# A minibinder for 2-C-methyl-D-erythritol 4-phosphate cytidylyltransferase

The target is 2-C-methyl-D-erythritol 4-phosphate cytidylyltransferase from a Flavobacteriales bacterium.

Target sequence: MQDFVIIVAGGVGRRMGTALPKQFLEVEGRPVIHRTIDNFTKYNPSVKVVVVLHPEAVEIWQALCDHFPTSCAVEVALGGTERFYSVRNGLEKIKGDTGVVAVHDAVRPFADQGCIERCFSTAREFGNAIPVIPVIESLREISGDASQAVDRSDYRLVQTPQCFDVKLLKDAYAQEFDPSFTDDASVVERLGVKINLVEGNRENIKLTTKEDLSLASSIAQSWD

Starting binder sequence: NKEEDYEKMFEFFEEEDEEFSKMDPKMKKFFKKKFKKKLNHLENSGFDNNPDDMNPLEQDSFFRMMLPLFEHNMEKMEKEFEEFEEEEDQ

In silico complex, binder last:
Amino acid sequence: MQDFVIIVAGGVGRRMGTALPKQFLEVEGRPVIHRTIDNFTKYNPSVKVVVVLHPEAVEIWQALCDHFPTSCAVEVALGGTERFYSVRNGLEKIKGDTGVVAVHDAVRPFADQGCIERCFSTAREFGNAIPVIPVIESLREISGDASQAVDRSDYRLVQTPQCFDVKLLKDAYAQEFDPSFTDDASVVERLGVKINLVEGNRENIKLTTKEDLSLASSIAQSWD
Amino acid sequence: NKEEDYEKMFEFFEEEDEEFSKMDPKMKKFFKKKFKKKLNHLENSGFDNNPDDMNPLEQDSFFRMMLPLFEHNMEKMEKEFEEFEEEEDQ
């Protein structure tokens, strides 16, 4: 059974202008996106990788790969105006309906081997899996000017990779775009499919702020 | 100021790339001009590449990211420079 991963690197969507493309920055001497890919090739050296890029990022990507070879061959797809279309464009590079596909954020370089293995294994057996971690901070539900405490044990924080049977994910992304979609699981869930949760890892953060680079360096030193 | 920050970036490139450091001054000036245009295009397309908003660590990371892009384009810029000089000789 063939494993695939779609790396979504379109973090500079239509809300550009103020953020560095974090996936291309180096953490401990290796680009974030390369570290992200490495985790999947370490899990399965035969994994097929598709990277989805904003069209203006393709040249940057090519330059990075000339300087830092990828750990496997990588196919490039162009991103769309929404994450939904970017994932769908990545799926078009996957031929056939068999296998397991992960959808993963380029700026999550610290999904550990256990997390990746649990996601692929559960998706292979039960059709899908997404990694989650407990909510540690207290939560308030907001309603207009009011708020109330909620039981945080009823909630989980969602991460990637989100893994699915290839046919299932292709069927899900054949639906029309809906702004209420929050992640790949929500797209699949719209088909009436039960989403299976697996344990993620705390270090599997999405690098979104400049402070995250310092944290990323600390995590990378412990991993390397 | 933006022009001053670009000069810091090219100084970094000269320290990190021996071919650029040793390059003919006329060609070097042409490459700097062409690369500034590319950076302005990227900014207009939504990539924030303004060093003024960056602390020293972020600025170093940005210059390190831009160096491969600059090096990737050197052959293309060289061909453009040769064409430019041929047109001036006529």
């Amino acid at each position: 059974m063939q494993d695939f991963v779609i790396i979504v690197a379109g973090g500079v969507g239509r809300r550009m202008g103020t953020a560095l493309p974090k996936q291309f920055l180096e953490v401990e001497g290796r680009p974030v996106i390369h570290r992200t890919i490495d985790n999947f090739t370490k899990y399965n050296p035969s994994v097929k990788v598709v990277v989805v890029l904003h069209p203006e990022a393709v040249e940057i990507w090519q330059a990075l790969c000339d300087h830092f070879p990828t750990s496997c061959a990588v196919e490039v797809a162009l991103g769309g105006t929404e994450r939904f279309y970017s994932v769908r464009n990545g799926l078009e590079k996957i031929k056939g309906d068999t296998g397991v596909v992960a959808v993963h954020d380029a700026v999550r370089p610290f999904a550990d081997q256990g997390c990746i293995e649990r996601c692929f294994s559960t998706a292979r057996e039960f059709g899908n899996a997404i990694p989650v971690i407990p909510v540690i901070e207290s939560l308030r539900e907001i309603s207009g000017d009011a708020s109330q405490a909620v039981d945080r044990s009823d909630y989980r924080l969602v991460q990637t990779p989100q893994c699915f049977d290839v046919k299932l994910l292709k069927d899900a992304y054949a639906q029309e775009f809906d702004p209420s979609f929050t992640d790949d699981a929500s797209v699949v869930e719209r088909l009436g499919v039960k989403i299976n949760l697996v344990e993620g890892n705390r270090e599997n953060i999405k690098l979104t702020t400049k402070e995250d680079l310092s944290l990323a360096s600390s995590i990378a030193q412990s991993w390397d | 100021n933006k022009e001053e920050d670009y000069e810091k970036m090219f100084e970094f490139f000269e320290e990190e790339d021996e071919e650029f450091s040793k390059m003919d001054p006329k060609m070097k000036k042409f490459f700097k001009k062409k690369f500034k245009k590319k950076l302005n295009h990227l900014e207009n397309s939504g990539f924030d590449n303004n060093p003024d908003d960056m602390n020293p660590l972020e600025q170093d990371s940005f210059f390190r990211m831009m160096l491969p892009l600059f090096e990737h384009n050197m052959e293309k810029m060289e061909k453009e420079f040769e064409e430019f000089e041929e047109e001036e000789d006529q």

All structures and binding outcomes described here are computed predictions, not measurements.

## 1. Lys38Arg and Glu71Met

Binder Lys38, in helix 3, forms a salt bridge with target Glu59, while Glu71, in helix 4, grazes target His67. If the binder receives Lys38Arg and Glu71Met, it is predicted to bind less strongly. No reliable pose emerges, so neither replacement can be singled out. The starting binder remains the parent sequence.

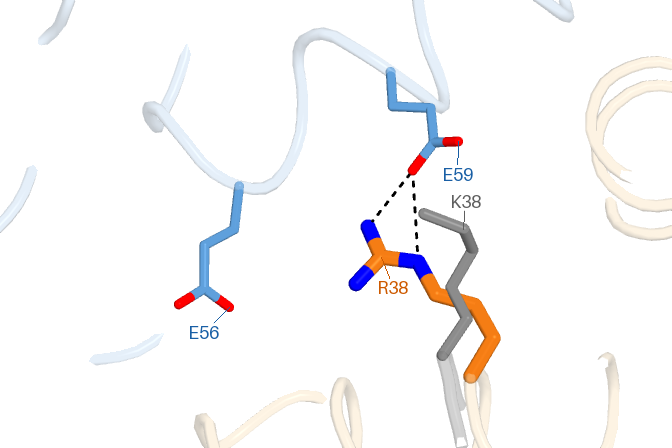
Lys38Arg beside target Glu56 and Glu59, with the old side chain gray, the new one orange and target residues blue. Here and below, any dashes link polar atoms that lie close in one sampled model; a bond that most other predictions lack is treated as absent in the text.

## 2. Phe47Asn and Glu58Arg

The binder's loop residue Phe47 rests on target Pro21, Glu56 and Ala57, and its helix 4 residue Glu58 lies against target Lys210. With Phe47Asn and Glu58Arg, the modelled hold on the target is looser.

The candidate cannot be placed with confidence and is dropped. Losing an aromatic surface could be responsible, as could bringing a positive charge near a target lysine.

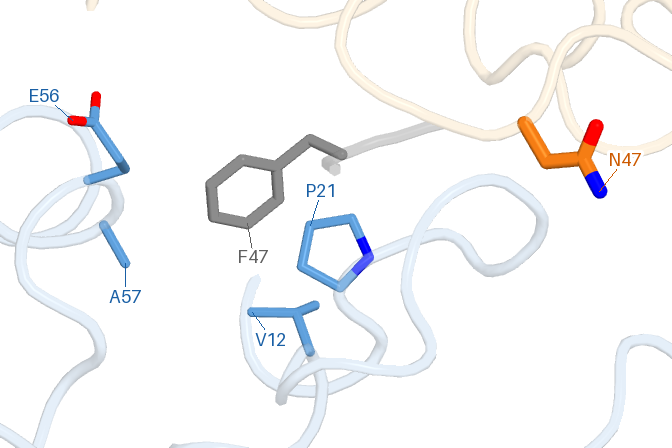
Phe47Asn overlaid on the parent's pose, with target Val12, Pro21, Glu56 and Ala57.

## 3. Asn55Ser and Pro68His

Asn55, in the binder's loop, has no steady partner, and Pro68, in helix 4, lies against target Ala63 and His67. Once Asn55Ser and Pro68His are made, the predicted interaction is strengthened, and this candidate becomes the parent sequence.

Ser55 hydrogen-bonds to the backbone of target Lys210, and His68 rests on target His67. Binder Glu58 gains a salt bridge with target Lys22 and contact with Leu25, and binder Leu57 reaches target Leu213, although the binder's Phe47 and Met65 lose some packing. Proline cannot donate a helical hydrogen bond, so its removal may steady helix 4, but the serine could matter as much.

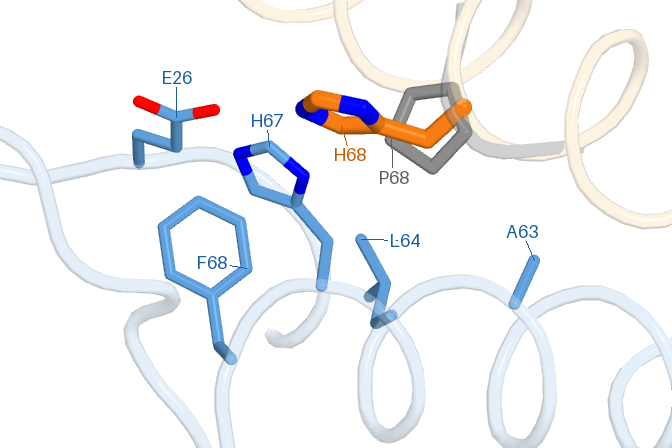
Pro68His among target Glu26, Ala63, Leu64, His67 and Phe68.

## 4. Glu58Gln, His68Val and Leu69Lys

Along binder helix 4, Glu58 pairs with target Lys22, His68 meets target His67, and Leu69 covers target Glu59, Ile60 and Ala63. For Glu58Gln, His68Val and Leu69Lys together, the computed call is far worse.

No dependable pose results, and the parent sequence stands. Removing a salt bridge while putting a charge against target Ile60 is a plausible, though unresolved, cause.

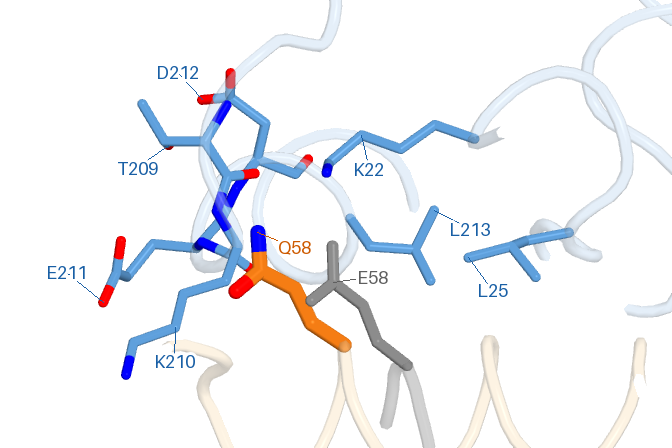
Glu58Gln overlaid on the parent's pose, near target Lys22, Leu25, Lys210 and Leu213.

## 5. Met54Phe and Ser55Thr

In the binder's loop, Met54 touches target Leu20 and Ser55 bonds to the backbone of target Lys210. If Met54Phe and Ser55Thr are introduced, the binder is expected to bind less strongly, so neither is kept.

Phe54 still meets target Leu20, but Thr55 leans on target Lys210 without the hydrogen bond, and binder Glu58 leaves target Leu25. The bulkier pair may fit this stretch of loop less well.

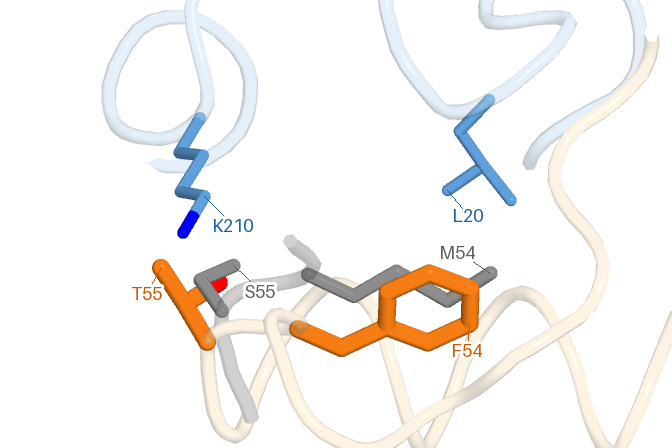
Met54Phe and Ser55Thr with target Leu20 and Lys210.

## 6. Met54Leu and Glu58Gln

Binder Met54 contacts target Leu20, while binder Glu58 pairs with target Lys22 amid Leu20, Leu25, Lys210 and Leu213. The change to Met54Leu and Glu58Gln leaves the predicted hold neither clearly tighter nor looser, and the parent sequence is retained.

Leu54 preserves the contact with target Leu20. Gln58 gives up the salt bridge but hydrogen-bonds to target Ser214 and the Lys210 backbone, and the backbone of binder Asp53 also bonds to that lysine. These new bonds may offset the lost charge pair.

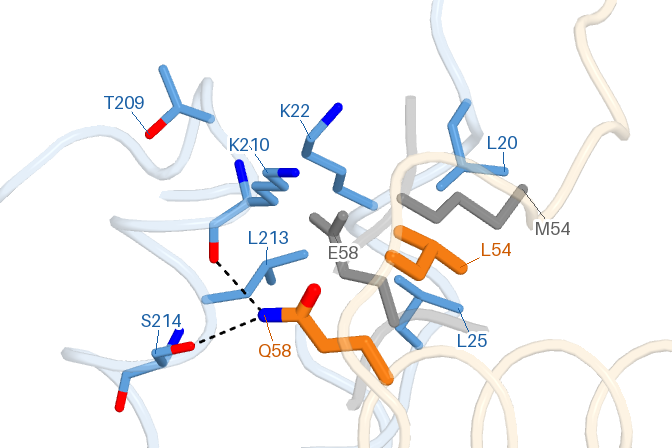
Glu58Gln and Met54Leu near target Leu20, Lys22, Lys210, Leu213 and Ser214.

## 7. Gly46His and Asp52Gln

In the binder's loop, Gly46 shares a backbone-to-backbone hydrogen bond with target Thr18, and Asp52 just reaches target Lys210. Once Gly46His and Asp52Gln are made, the modelled interaction is undermined, and both are discarded.

Neither new residue finds a steady partner, and the pose shifts: binder Arg64 and His68 engage target Glu26, while binder Lys38 and His41 release target Glu59 and Glu56. Glycine may permit a loop shape that histidine resists.

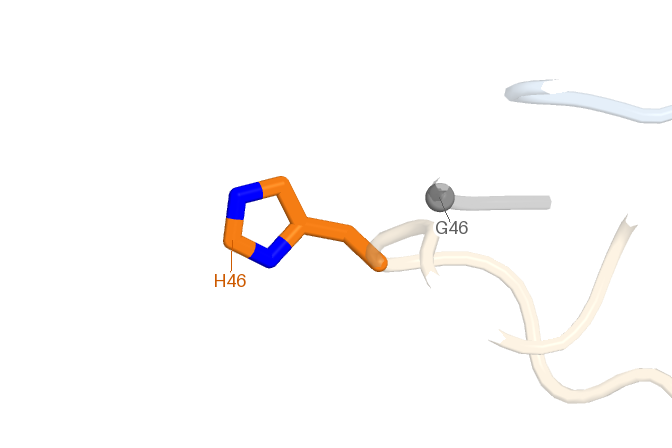
Gly46His, with the parent overlaid on the candidate's pose and no target residue near enough to draw.

## 8. Leu69Lys and His72Lys

In binder helix 4, Leu69 covers target Glu59, Ile60 and Ala63, while His72 touches target Gln62 and Ala63 and hydrogen-bonds to Asp66. For Leu69Lys with His72Lys, the predicted verdict is far worse.

The candidate has no trustworthy pose and is set aside. Both candidates carrying Leu69Lys fare very poorly, which suggests that nearby target acids do not make up for lost nonpolar packing, although that replacement is not isolated.

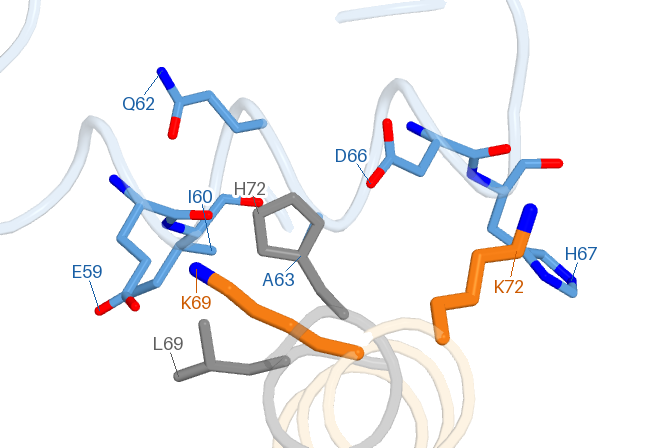
His72Lys and Leu69Lys overlaid on the parent's pose, near target Glu59, Ile60, Ala63 and Asp66.

## 9. Lys38Ser, Asp52Glu and Leu69Val

Binder Lys38 pairs with target Glu59, binder Asp52 brushes target Lys210, and binder Leu69 spans target Glu59, Ile60 and Ala63. If edited by Lys38Ser, Asp52Glu and Leu69Val, the binder is predicted to bind less strongly, so the parent sequence stays.

Ser38 and Glu52 make no lasting contact, Val69 reaches only target Ile60, and binder His41 leaves target Glu56. The shorter side chains at 38 and 69 may simply lack reach.

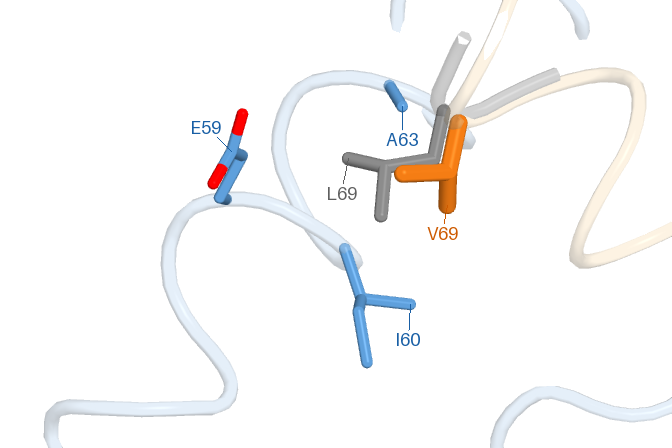
Leu69Val facing target Glu59, Ile60 and Ala63.

## 10. Glu58Gln and His72Ile

Binder Glu58 forms the salt bridge with target Lys22, and binder His72 the hydrogen bond with target Asp66. The effect of Glu58Gln and His72Ile on the computed hold is a large loosening, and neither is carried forward.

No reliable pose is available. Since Glu58Gln is tolerated in candidate 6, suspicion falls on the combination or on isoleucine, whose side chain cannot hydrogen-bond.

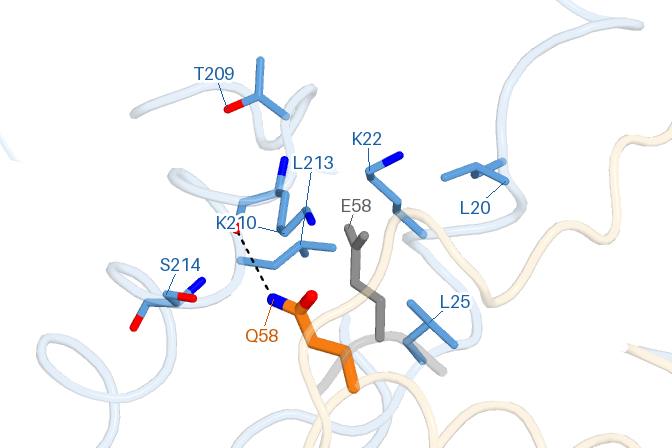
Glu58Gln with target Leu20, Lys22, Leu25, Lys210 and Leu213.

## 11. Asp52Arg and Phe62Tyr

The binder's loop residue Asp52 skims target Lys210, and its helix 4 residue Phe62 sits on target Leu20 and Leu25. Once Asp52Arg and Phe62Tyr are made, the predicted interaction is roughly preserved, and the parent sequence is unchanged.

Arg52 has no stable partner, and Tyr62 keeps only target Leu20. Binder Lys38 and His41 lose their acidic partners, while binder Arg64 and His68 gain target Glu26 and binder Met65 gains target Pro21. Gains and losses may cancel.

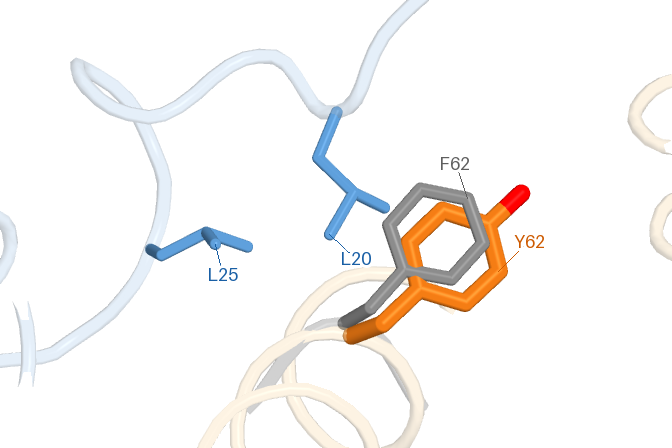
Phe62Tyr beside target Leu20 and Leu25.

## 12. His41Asp and Leu69Met

His41, in binder helix 3, hydrogen-bonds to target Glu56, and binder Leu69 lies over target Glu59, Ile60 and Ala63. For His41Asp with Leu69Met, the computed call is worse, and the pair is dropped.

Met69 keeps the leucine's partners, but Asp41 makes no steady contact, and binder Lys38 loses its salt bridge. Repulsion between the new carboxylate and target Glu56 and Glu59 is a reasonable inference.

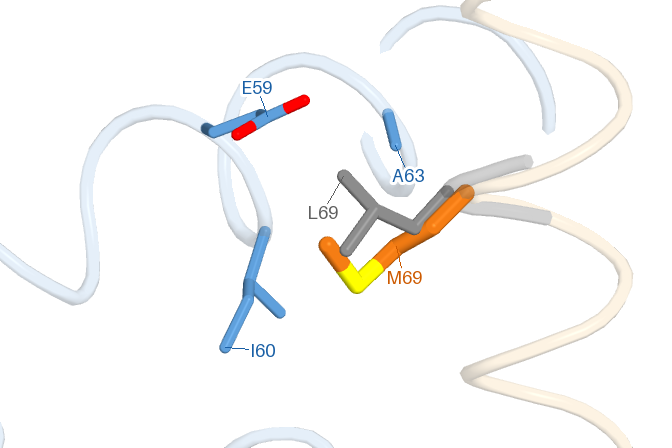
Leu69Met against target Glu59, Ile60 and Ala63.

## 13. Asp48Ser, Met54Leu and Met65Pro

Target Leu20 shares a backbone hydrogen bond with binder Asp48 and touches binder Met54, while Met65, in binder helix 4, rests on target Phe24 and Ile60. If Asp48Ser, Met54Leu and Met65Pro are made, the binder is expected to bind far less strongly.

The candidate lacks a credible pose and is not kept. Proline is the likeliest cause, since it both shortens a hydrophobic side chain and interrupts helical hydrogen bonding.

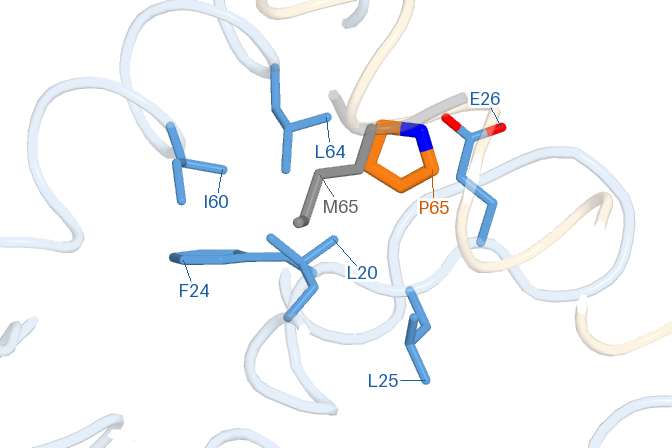
Met65Pro among target Phe24, Leu25, Ile60 and Leu64.

## 14. Glu11Lys and Met77Tyr

Neither Glu11, in binder helix 1, nor Met77, in helix 4, has a steady target contact. With Glu11Lys and Met77Tyr, the predicted hold is far tighter, and this candidate becomes the parent sequence.

The new residues also lack steady partners. Binder Phe47 gains packing against target Glu56, Ala57 and Ile60, while some contacts with target Leu25 and Ala63 lapse. These shifts do not readily explain so large a gain; an effect on the binder's fold or overall charge is possible.

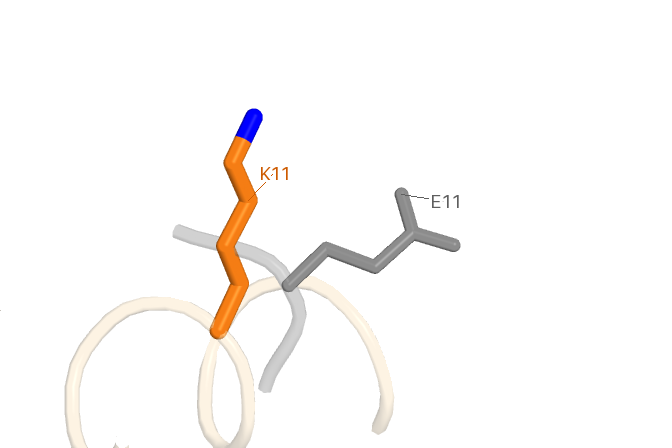
Glu11Lys, with the parent overlaid on the candidate's pose and no target residue near enough to draw.

## 15. Glu58Gln and Glu71Asp

Binder Glu58 still pairs with target Lys22, and binder Glu71 now hydrogen-bonds to target His67. Once Glu58Gln and Glu71Asp are made, the modelled interaction is severely undermined, so both glutamates stay.

Gln58 touches target Lys210 and Leu213 without the salt bridge or the hydrogen bonds seen in candidate 6. The shorter Asp71 hardly reaches target His67, and binder His68 loses a bond to target Glu26. Uncompensated loss of polar links along helix 4 probably contributes.

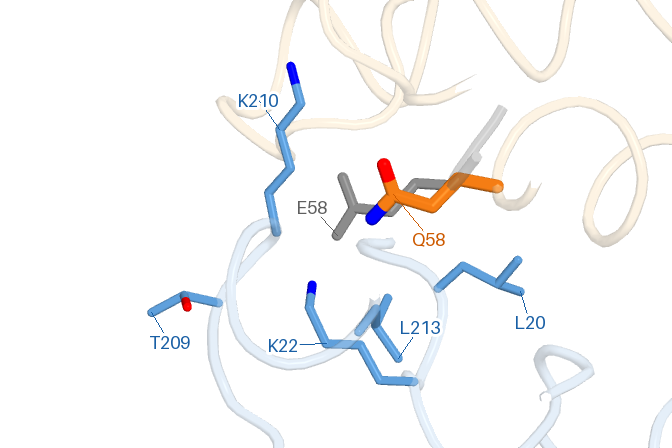
Glu58Gln near target Leu20, Lys22, Thr209, Lys210 and Leu213.

## 16. Tyr6Leu, Asp48Asn and Pro51Leu

The binder's Tyr6, in helix 1, and Pro51, in the loop, have no regular target partners, while its Asp48 now rests on target Ala19. For Tyr6Leu, Asp48Asn and Pro51Leu, the computed call is better, and all three enter the parent sequence.

Asn48 touches target Thr18 as well as Ala19, and neither leucine makes a steady contact. A neutral amide may suit this uncharged stretch of target loop, though indirect effects of the leucines cannot be excluded.

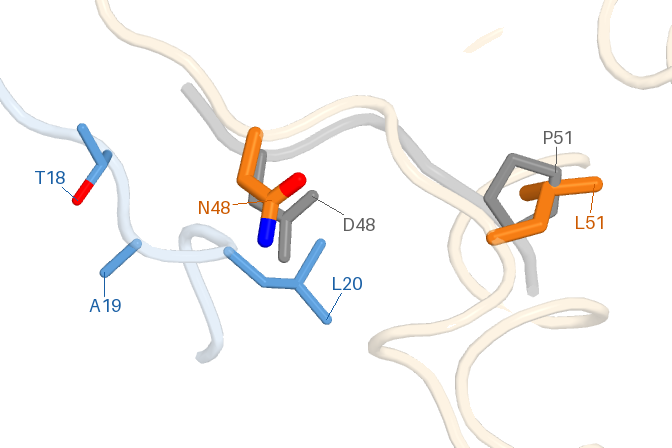
Asp48Asn and Pro51Leu with target Thr18, Ala19 and Leu20.

## 17. Glu18Pro and His41Arg

Glu18, in binder helix 2, has no steady target contact, whereas binder His41 lies against target Glu56 and hydrogen-bonds to it. If given Glu18Pro and His41Arg, the binder is predicted to bind about as strongly, and the parent sequence is kept.

Arg41 only grazes target Glu56. As in candidate 11, the histidine's bond appears dispensable.

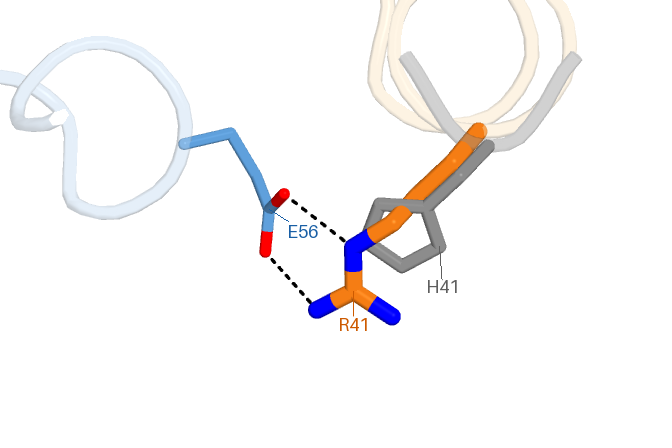
His41Arg beside target Glu56.

## What the target asks of a binder

The best design is candidate 16, which carries Tyr6Leu, Glu11Lys, Asp48Asn, Pro51Leu, Asn55Ser, Pro68His and Met77Tyr. It is predicted to bind far better than the starting binder, with a confidently modelled interface.

Final binder sequence: NKEEDLEKMFKFFEEEDEEFSKMDPKMKKFFKKKFKKKLNHLENSGFNNNLDDMSPLEQDSFFRMMLHLFEHNMEKYEKEFEEFEEEEDQ

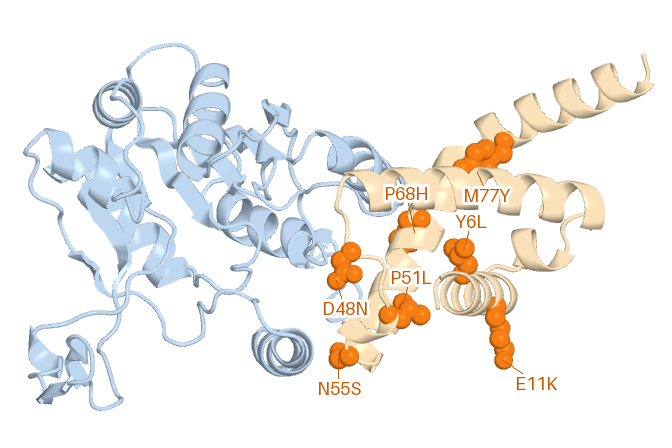
The final complex, with the target pale blue, the binder pale orange and side chains that differ from the start as orange spheres.

Because replacements always come in groups, individual preferences are inferred. The predictions favor a hydrophobic center: binder Met65 and Leu69 over the patch around target Phe24 and Ile60, an aromatic Phe47 against target Pro21 and Ala57, binder Met54 and Phe62 on target Leu20, and binder Leu57 on target Leu213.

Around it they favor polar partners: glutamate at binder position 58 for target Lys22, and histidines at 68 and 72 for target Glu26 and Asp66. The binder's loop does best with Gly46, a neutral Asn48 and a small Ser55. Binder Lys38 and His41 complement target Glu59 and Glu56, although their bonds can be traded away. Lys11 and Tyr77 are favored as a pair despite making no steady contact.

The predictions disfavor candidates with proline at binder position 65, lysine or valine at 69, an acid at 41, arginine at 58, or replacements of Phe47 or His72. Glutamine at 58 is tolerated only in the candidate where new hydrogen bonds replace the salt bridge.